Scientist: The target is a DUF1844 domain-containing protein from Actinomadura: MSAGTDREIGEELLLLTAYLLSSGRGLFDEPRAYGPLRCADAARRALALAEQSGIDNEEVHAIRTRLDDVVQGAMGETQLDDLLDHLCERMATVLHDSDLITPTQT

The starting binder is a nanobody: QVQLQESGGGLVQAGGSLRLSCAASGNIGNIIFMGWYRQAPGKEREFVAAIFNRVNPAYADSVKGRFTISRDNAKNTVYLQMNSLKPEDTAVYYCASDGRIYWGQGTQVTVSS

Here is the predicted structure of the unmutated complex.
Amino acid sequence: MSAGTDREIGEELLLLTAYLLSSGRGLFDEPRAYGPLRCADAARRALALAEQSGIDNEEVHAIRTRLDDVVQGAMGETQLDDLLDHLCERMATVLHDSDLITPTQT
Amino acid sequence: QVQLQESGGGLVQAGGSLRLSCAASGNIGNIIFMGWYRQAPGKEREFVAAIFNRVNPAYADSVKGRFTISRDNAKNTVYLQMNSLKPEDTAVYYCASDGRIYWGQGTQVTVSS
Repeated sequence: MSAGTDREIGEELLLLTAYLLSSGRGLFDEPRAYGPLRCADAARRALALAEQSGIDNEEVHAIRTRLDDVVQGAMGETQLDDLLDHLCERMATVLHDSDLITPTQT
Repeated sequence: QVQLQESGGGLVQAGGSLRLSCAASGNIGNIIFMGWYRQAPGKEREFVAAIFNRVNPAYADSVKGRFTISRDNAKNTVYLQMNSLKPEDTAVYYCASDGRIYWGQGTQVTVSS
């Protein structure tokens, strides 16, 4: 990973942080239904940054692509709660069954 | 970096209409949420309307049924159609993008009785 890529990821993490803080504050005034959409959008952005940092895992890419479809409106009348349940299960499987997370001794 | 430019503000009589525009330029590939906020003199900035992508609009209770937000992705522009304007709608209207980090310069809307 080049020094330019490290800085770009760092800058995008700062922007994502601002998005999360602003979303948290703004949801006090915005419709409550926007909360799950903000979380899905933030998760999408976080996975894209993980991919940019060097994570090359087919299931991570698939989860991120699915979230792209959700936030860009390609899914129509999809039940967002059911989709998020499914994606949480897929993400848990990725974290459990892959070498993506450095092992800890517990 | 993202630049937002509002236009369409002005002076209008109560009951009248205005259409605000917010054109986005720069690194706009990740902009999904766009919205409008307003600030009257001596008051804090408040939420007016937002749209998630092109299809999920949301409004403050005070403007619901009178204002309509829409987005033209080909022009990277968000519109706020303001109908049945009231003196209470007088404010500087700001466009903001995802994260509320990127703000326009604001456009004045003045509604006279």

Where do they meet?

Colleague: On a mostly helical surface. The binder's CDR1 and CDR2 loops cover target Tyr34, Leu37, Arg38 and Val71, while its framework meets target Glu30 and Pro31. CDR3 reaches target Ala18, Tyr19, Ser22 and Arg45. Numbering runs sequentially along each chain, with no antibody scheme. All structures and binding effects here are inferred by computation, not measured.

Scientist: The first candidate carries R100I, in CDR3. What happens?

Colleague: Predicted binding is essentially unchanged. Binder Arg100 only grazes target Ser22, Gly26 and Glu30. Isoleucine rests against that serine and adds a backbone hydrogen bond to it, without a clear benefit. The starting design remains the current lead.

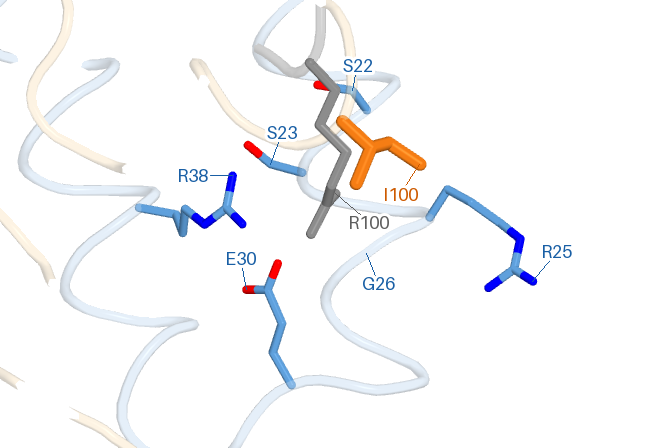
R100I, with the old side chain gray, the new one orange, and target residues including Ser22, Gly26 and Glu30 blue. Dashes in these pictures mark polar contacts in a single prediction; the text goes by what most predictions agree on, which may be fewer bonds.

Scientist: And R100T at the same position?

Colleague: Again, predicted binding holds level. Threonine just brushes target Ser22, and contacts elsewhere are both gained and lost. Arginine appears dispensable here, but the substitution isn't kept.

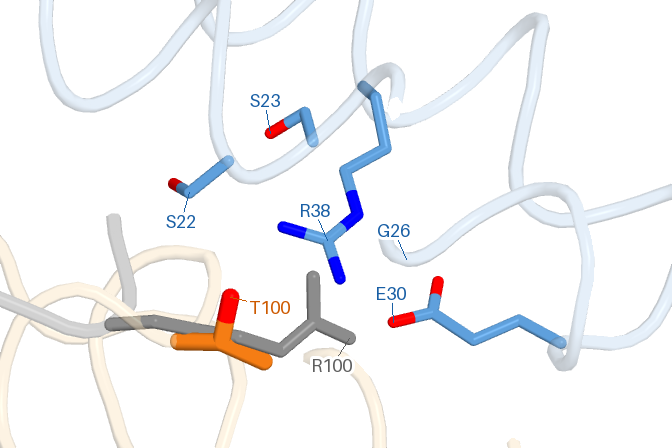
R100T beside target Ser22, Gly26 and Glu30.

Scientist: What about D98E, also in CDR3?

Colleague: It makes no clear difference to predicted binding, so the current lead stays. Glutamate preserves the salt bridge to target Arg45 but loses contact with target Tyr19. Either acid seems able to supply the charge.

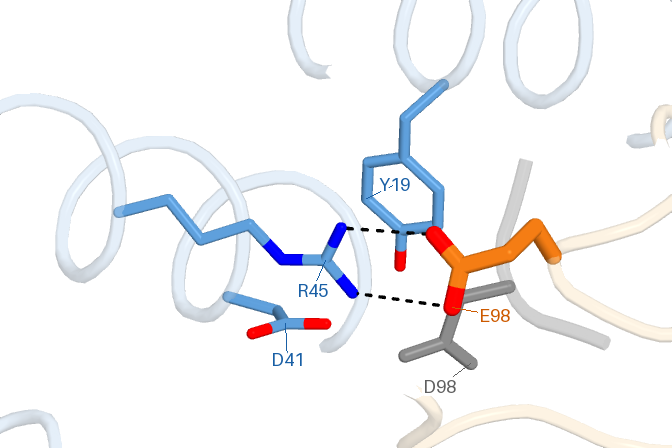
D98E with target Tyr19, Asp41 and Arg45.

Scientist: How does R54N fare, in CDR2?

Colleague: Predicted binding is about the same, and the substitution is set aside. Neither residue makes lasting contact with the target, which probably explains the indifference.

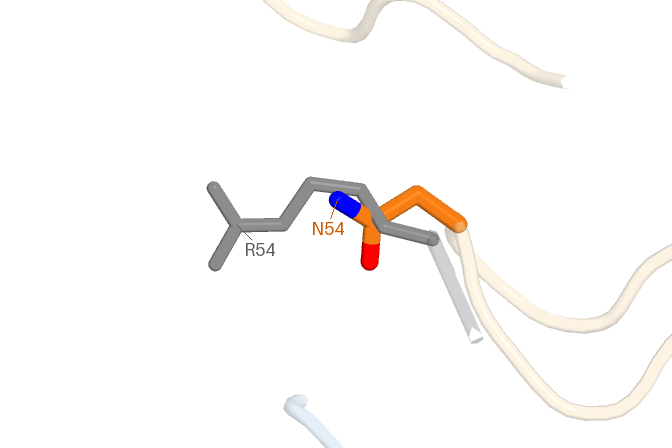
R54N, with no target residue near enough to draw.

Scientist: Next come F33G in CDR1, I51P and F52R in CDR2, and G99Y in CDR3.

Colleague: Together they are predicted to destabilize the complex, and are dropped. This candidate cannot be placed reliably, so its contacts are unknown. It removes binder Phe33 and Phe52, the rings against target Tyr34, and adds bulk where binder Gly99 meets target Ser22. Proline might also distort the loop, but no single cause is isolated.

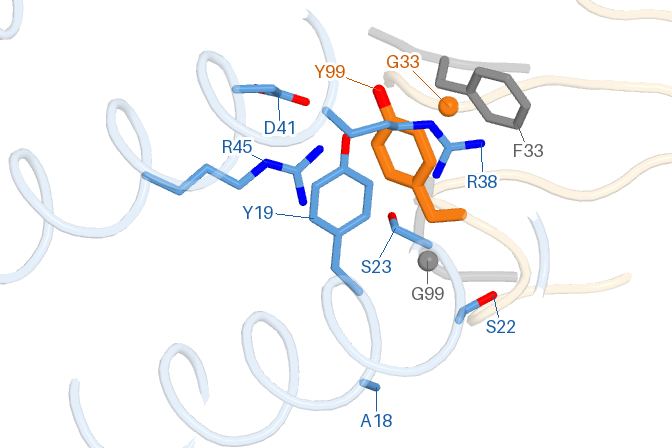
G99Y and F33G laid onto the earlier design's pose, near target Tyr19, Ser22 and Arg38.

Scientist: What does I101D do in CDR3?

Colleague: Predicted binding is reduced, so the current lead stands. Binder Ile101 lies against target Ala18, whereas the aspartate candidate has no dependable placement. A charge probably suits this nonpolar spot poorly, since burying it means shedding water.

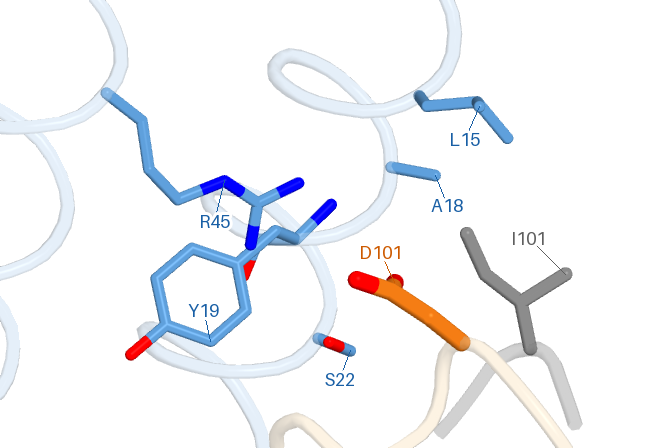
I101D near target Leu15, Ala18 and Tyr19.

Scientist: And I101L?

Colleague: Predicted binding is improved, making this the current lead. Leucine keeps the contact with target Ala18 and also reaches target Ser22, to which binder Asp98 gains a backbone hydrogen bond. Binder Phe47 and Ala58 lose some packing. Leucine branches farther from the backbone than isoleucine, which may fit this helix better.

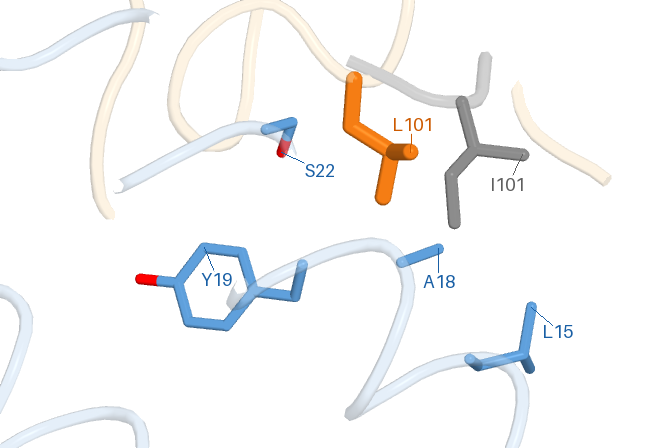
I101L near target Leu15, Ala18 and Ser22.

Scientist: What follows from A58V, in CDR2?

Colleague: It is predicted to destabilize the complex and isn't kept. Binder Ala58 sits against target Pro31, and with valine the binding arrangement becomes uncertain. There may be too little room for a branched side chain.

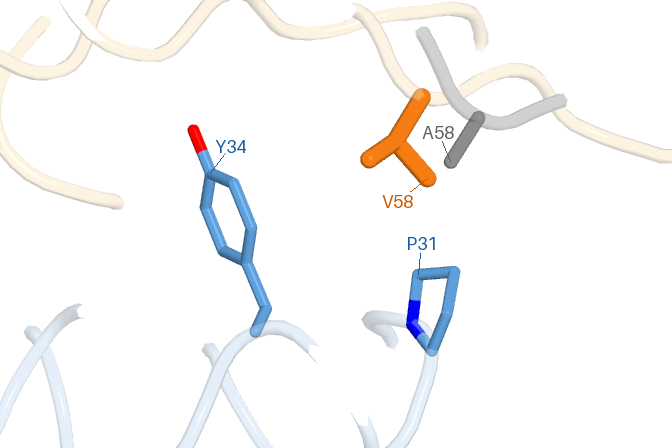
A58V beside target Pro31 and Tyr34.

Scientist: Suppose I32F and F33I in CDR1 come with A50T and A58S in CDR2.

Colleague: Predicted binding is reduced, leaving the current lead in place. Beforehand, binder Ile32 touches target Val71, binder Phe33 and Ala50 meet target Tyr34, and binder Ala58 meets target Pro31. No trustworthy arrangement emerges afterward. Reshaping so much of this surface may spoil its fit, though the effects can't be separated.

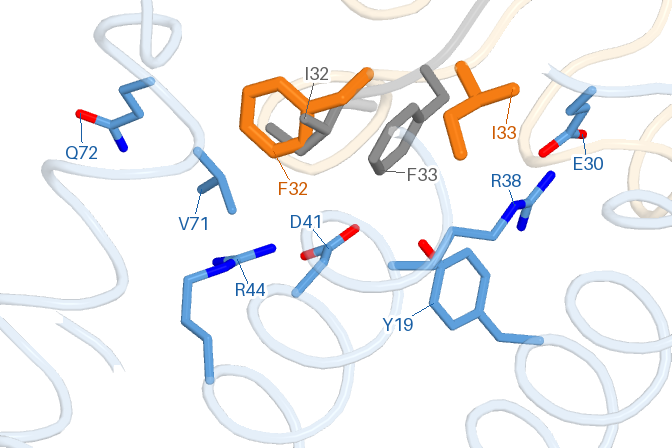
F33I and I32F with target Glu30, Arg38 and Val71.

Scientist: How about R54N and P57I in CDR2, with D98E and G99S in CDR3?

Colleague: This set is predicted to stabilize the complex, and all four enter the current lead. Where binder Gly99 only skims the surface, serine nestles against target Ser22 and Ser23. It hydrogen-bonds to the target's Ser22 backbone, Glu30 and Arg38.

Binder Glu98 keeps aspartate's contacts, while positions 54 and 57 remain largely unengaged. Binder Asn53 gains a hydrogen bond to the target's Val70 backbone, although binder Phe33 and Phe52 lose some contacts. A small hydroxyl filling a polar niche is a plausible explanation, but serine isn't tested alone.

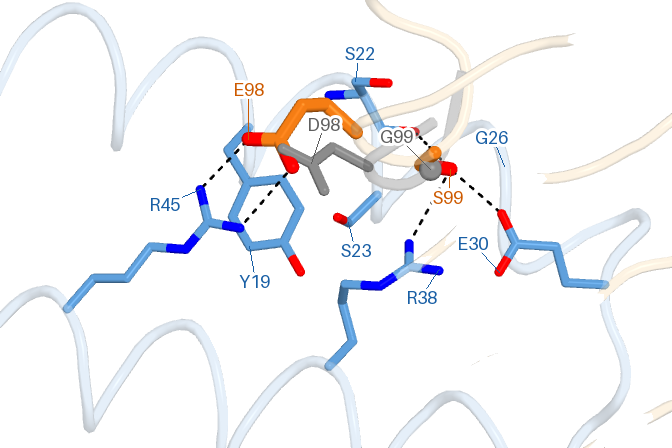
G99S and D98E among target Ser22, Glu30, Arg38 and Arg45.

Scientist: The next candidate combines I32N, F52M, E98D and S99G.

Colleague: Predicted binding is sharply reduced, and none is retained. In the binder, Gly99 loses serine's hydrogen bonds, Met52 loses hold of target Tyr34, and Asp98 keeps only the salt bridge to target Arg45. A new hydrogen bond from binder Asn32 to target Asp41 apparently cannot compensate.

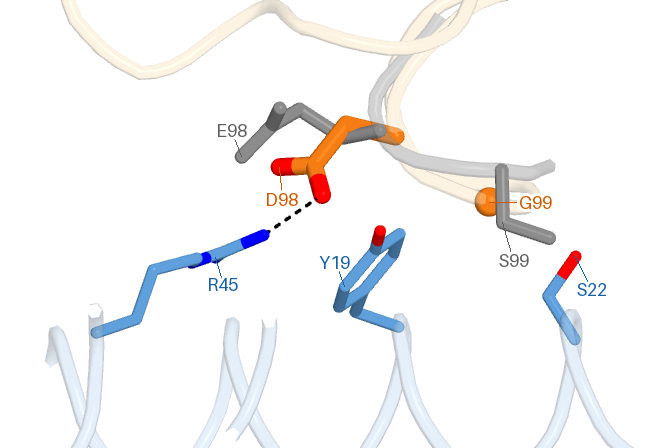
S99G and E98D near target Tyr19, Ser22 and Arg45, with the old binder laid onto the new pose.

Scientist: What about N53I alone, in CDR2?

Colleague: It reduces predicted binding, so asparagine stays. Isoleucine still touches target Val71 and Gln72, but gives up the target's Gly73 and the hydrogen bond to its Val70 backbone. A bulky nonpolar group may sit poorly beside those polar backbone atoms.

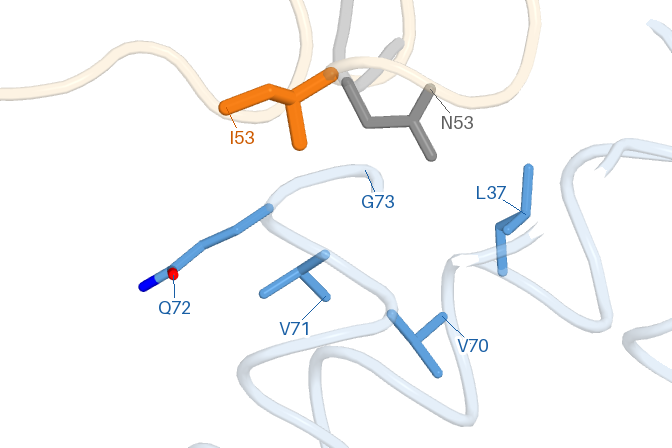
N53I beside target Val70, Val71, Gln72 and Gly73.

Scientist: What do I32T, F52V, S99N and R100L do together?

Colleague: They are predicted to destabilize the complex greatly and are discarded. The candidate has no reliable placement. It replaces the binder's Ile32 at target Val71, its Phe52 ring at target Tyr34, its hydrogen-bonding Ser99, and its Arg100, which by now forms a salt bridge with target Asp29. Their separate costs are unknown.

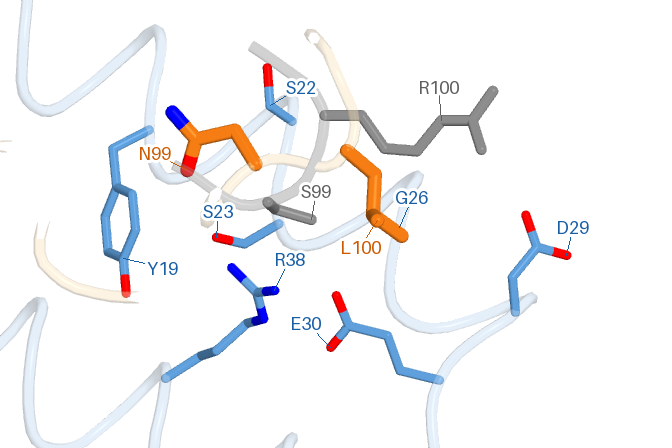
S99N and R100L near target Ser22, Asp29, Glu30 and Arg38.

Scientist: And A58G?

Colleague: Here predicted binding is improved, and glycine joins the current lead. Where binder Ala58 rests on target Pro31, glycine makes only glancing contact with it and with target Tyr34. However, the binder's framework Phe47 now settles against target Asp29 and Glu30. Removing a methyl group may let the neighboring surface approach, consistent with valine's result.

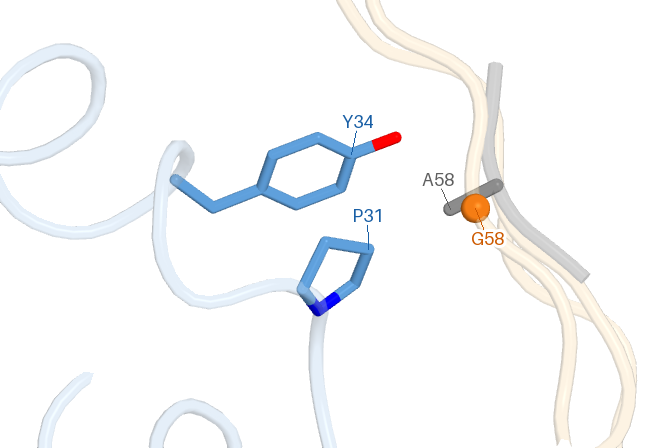
A58G beside target Pro31 and Tyr34.

Scientist: What happens with N53G and N56I, both in CDR2?

Colleague: Predicted binding is greatly reduced, so neither is kept. Binder Gly53 loses the hydrogen bond to target Val70. Binder Ile56 still meets target Leu37, but both it and binder Phe52 lose their packing and backbone hydrogen bonds with target Tyr34. Losing that grip on the tyrosine plausibly matters most.

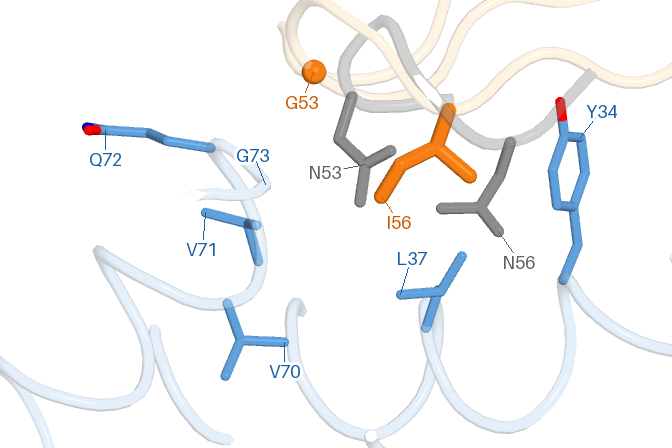
N56I and N53G with target Tyr34, Leu37 and Val70.

Scientist: And N53S with S99G?

Colleague: The pair is predicted to destabilize the complex, and the current lead stays. Binder Ser53 finds a replacement hydrogen bond, to the target's Val71 backbone. Binder Gly99 has no replacement for the bonds to target Ser22, Glu30 and Arg38. That loss may explain the result, though neither substitution is tested alone.

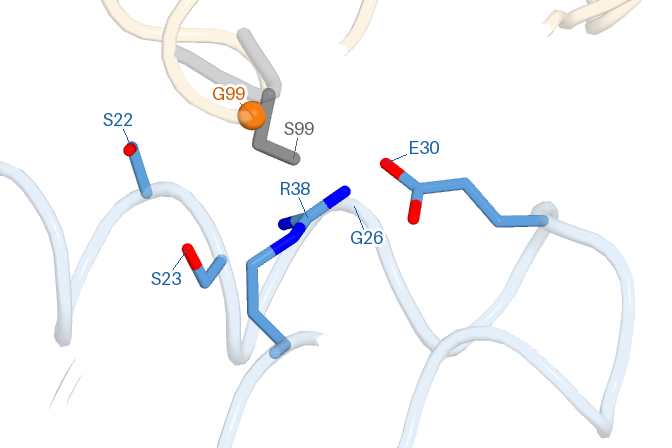
S99G among target Ser22, Glu30 and Arg38.

Scientist: How does N53G fare with R100I?

Colleague: Predicted binding is improved, and this becomes the current lead. Binder Ile100 lies against target Ser22, Arg25 and Gly26 and keeps its backbone hydrogen bond. It sacrifices the salt bridge to target Asp29 but removes a positive charge beside target Arg25.

Binder Gly53 again loses the bond to target Val70, yet binder Asn54 now hydrogen-bonds to target Gln72, and binder Val55 meets target Gly73. Less repulsion and a more adaptable loop may both contribute, although R100I alone is neutral in the starting design.

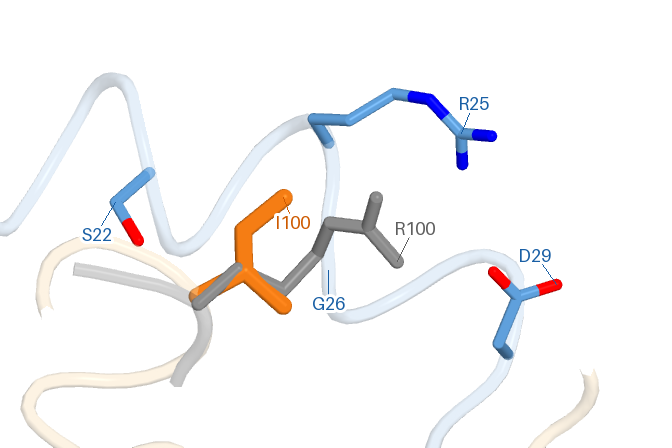
R100I with target Ser22, Arg25, Gly26 and Asp29.

Scientist: Next are F33D, I51R, E98D and S99D.

Colleague: They strongly reduce predicted binding and are dropped. Binder Asp33 and Asp99 both form salt bridges with target Arg38. However, binder Asp99 sits near target Glu30, and binder Asp98 near target Asp41. Binder Arg51 finds no steady partner, and binder Ala50 and Phe52 lose their backbone bonds to target Tyr34. Repulsion and those losses probably outweigh the new attractions.

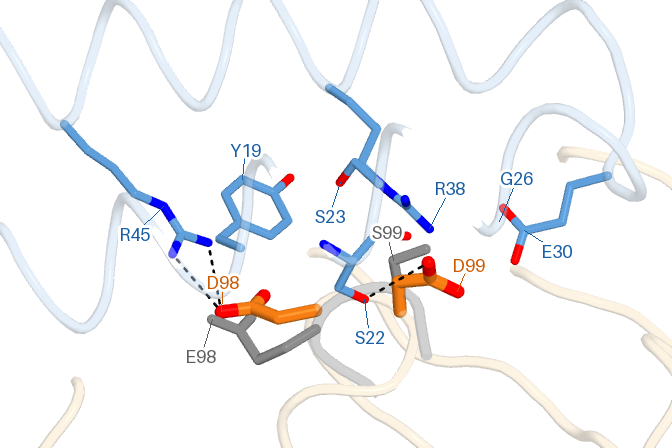
S99D and E98D near target Glu30, Arg38 and Arg45.

Scientist: What about F52L with L101V?

Colleague: The complex is predicted to be much less stable, so the current lead stands. Binder Leu52 still touches target Tyr34 and Leu37, but loses the backbone bond to that tyrosine and its reach to target Arg38 and Val71. Binder Val101 keeps target Ala18 but loses its bond to target Ser22. Binder Asn54 and Ser99 also lose hydrogen bonding. Both replacements are nonpolar but smaller, so size and shape may matter at either position.

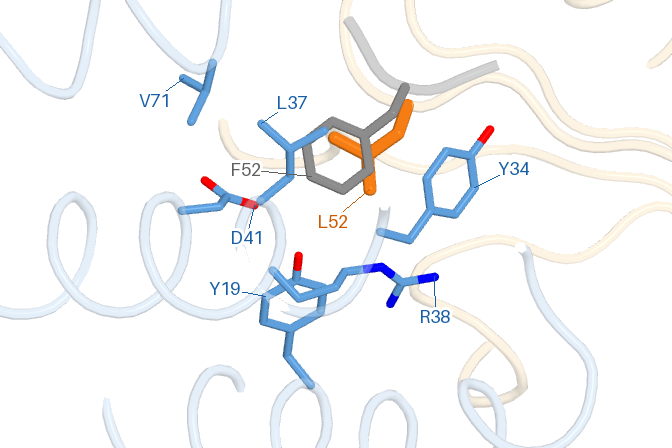
F52L among target Tyr34, Leu37, Arg38 and Val71.

Scientist: Which design is best overall?

Colleague: The one carrying N53G, R54N, P57I, A58G, D98E, G99S, R100I and I101L. Its predicted binding is greatly improved over the start, and its interface is modelled with confidence.

Its sequence is: QVQLQESGGGLVQAGGSLRLSCAASGNIGNIIFMGWYRQAPGKEREFVAAIFGNVNIGYADSVKGRFTISRDNAKNTVYLQMNSLKPEDTAVYYCASESILYWGQGTQVTVSS

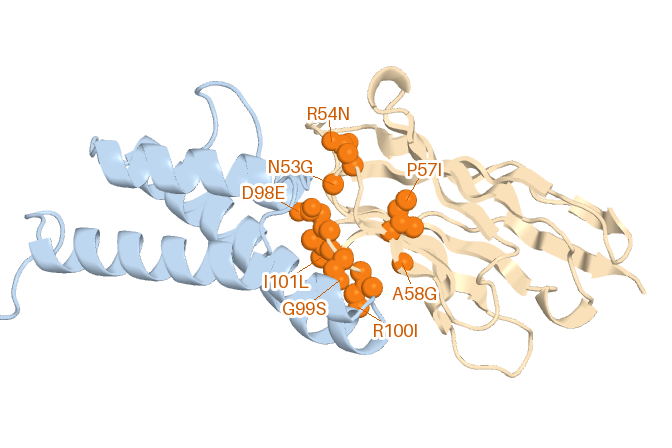
The whole final complex, with the target pale blue, the binder pale orange and side chains that differ from the start as orange spheres.

Scientist: What does this target want from a binder?

Colleague: The predictions favor a firm hold around target Tyr34, with aromatic rings at binder positions 33 and 52 and backbone hydrogen bonds from binder Ala50, Phe52 and Asn56. Glycine suits binder position 58, and can serve at 53 depending on the accompanying substitutions.

In CDR3, they favor an acid at 98 facing target Arg45, and a small, neutral hydrogen-bonding serine at 99 between target Glu30 and Arg38. Leucine suits binder position 101 against target Ala18, and isoleucine is accommodated at 100.

They disfavor aspartate at binder position 101 and branched nonpolar side chains at 53 or 58. Combinations that remove the aromatic rings, replace binder Ser99 or put acids near the target's own acids also fare poorly in the predictions, though those lessons rest on grouped substitutions.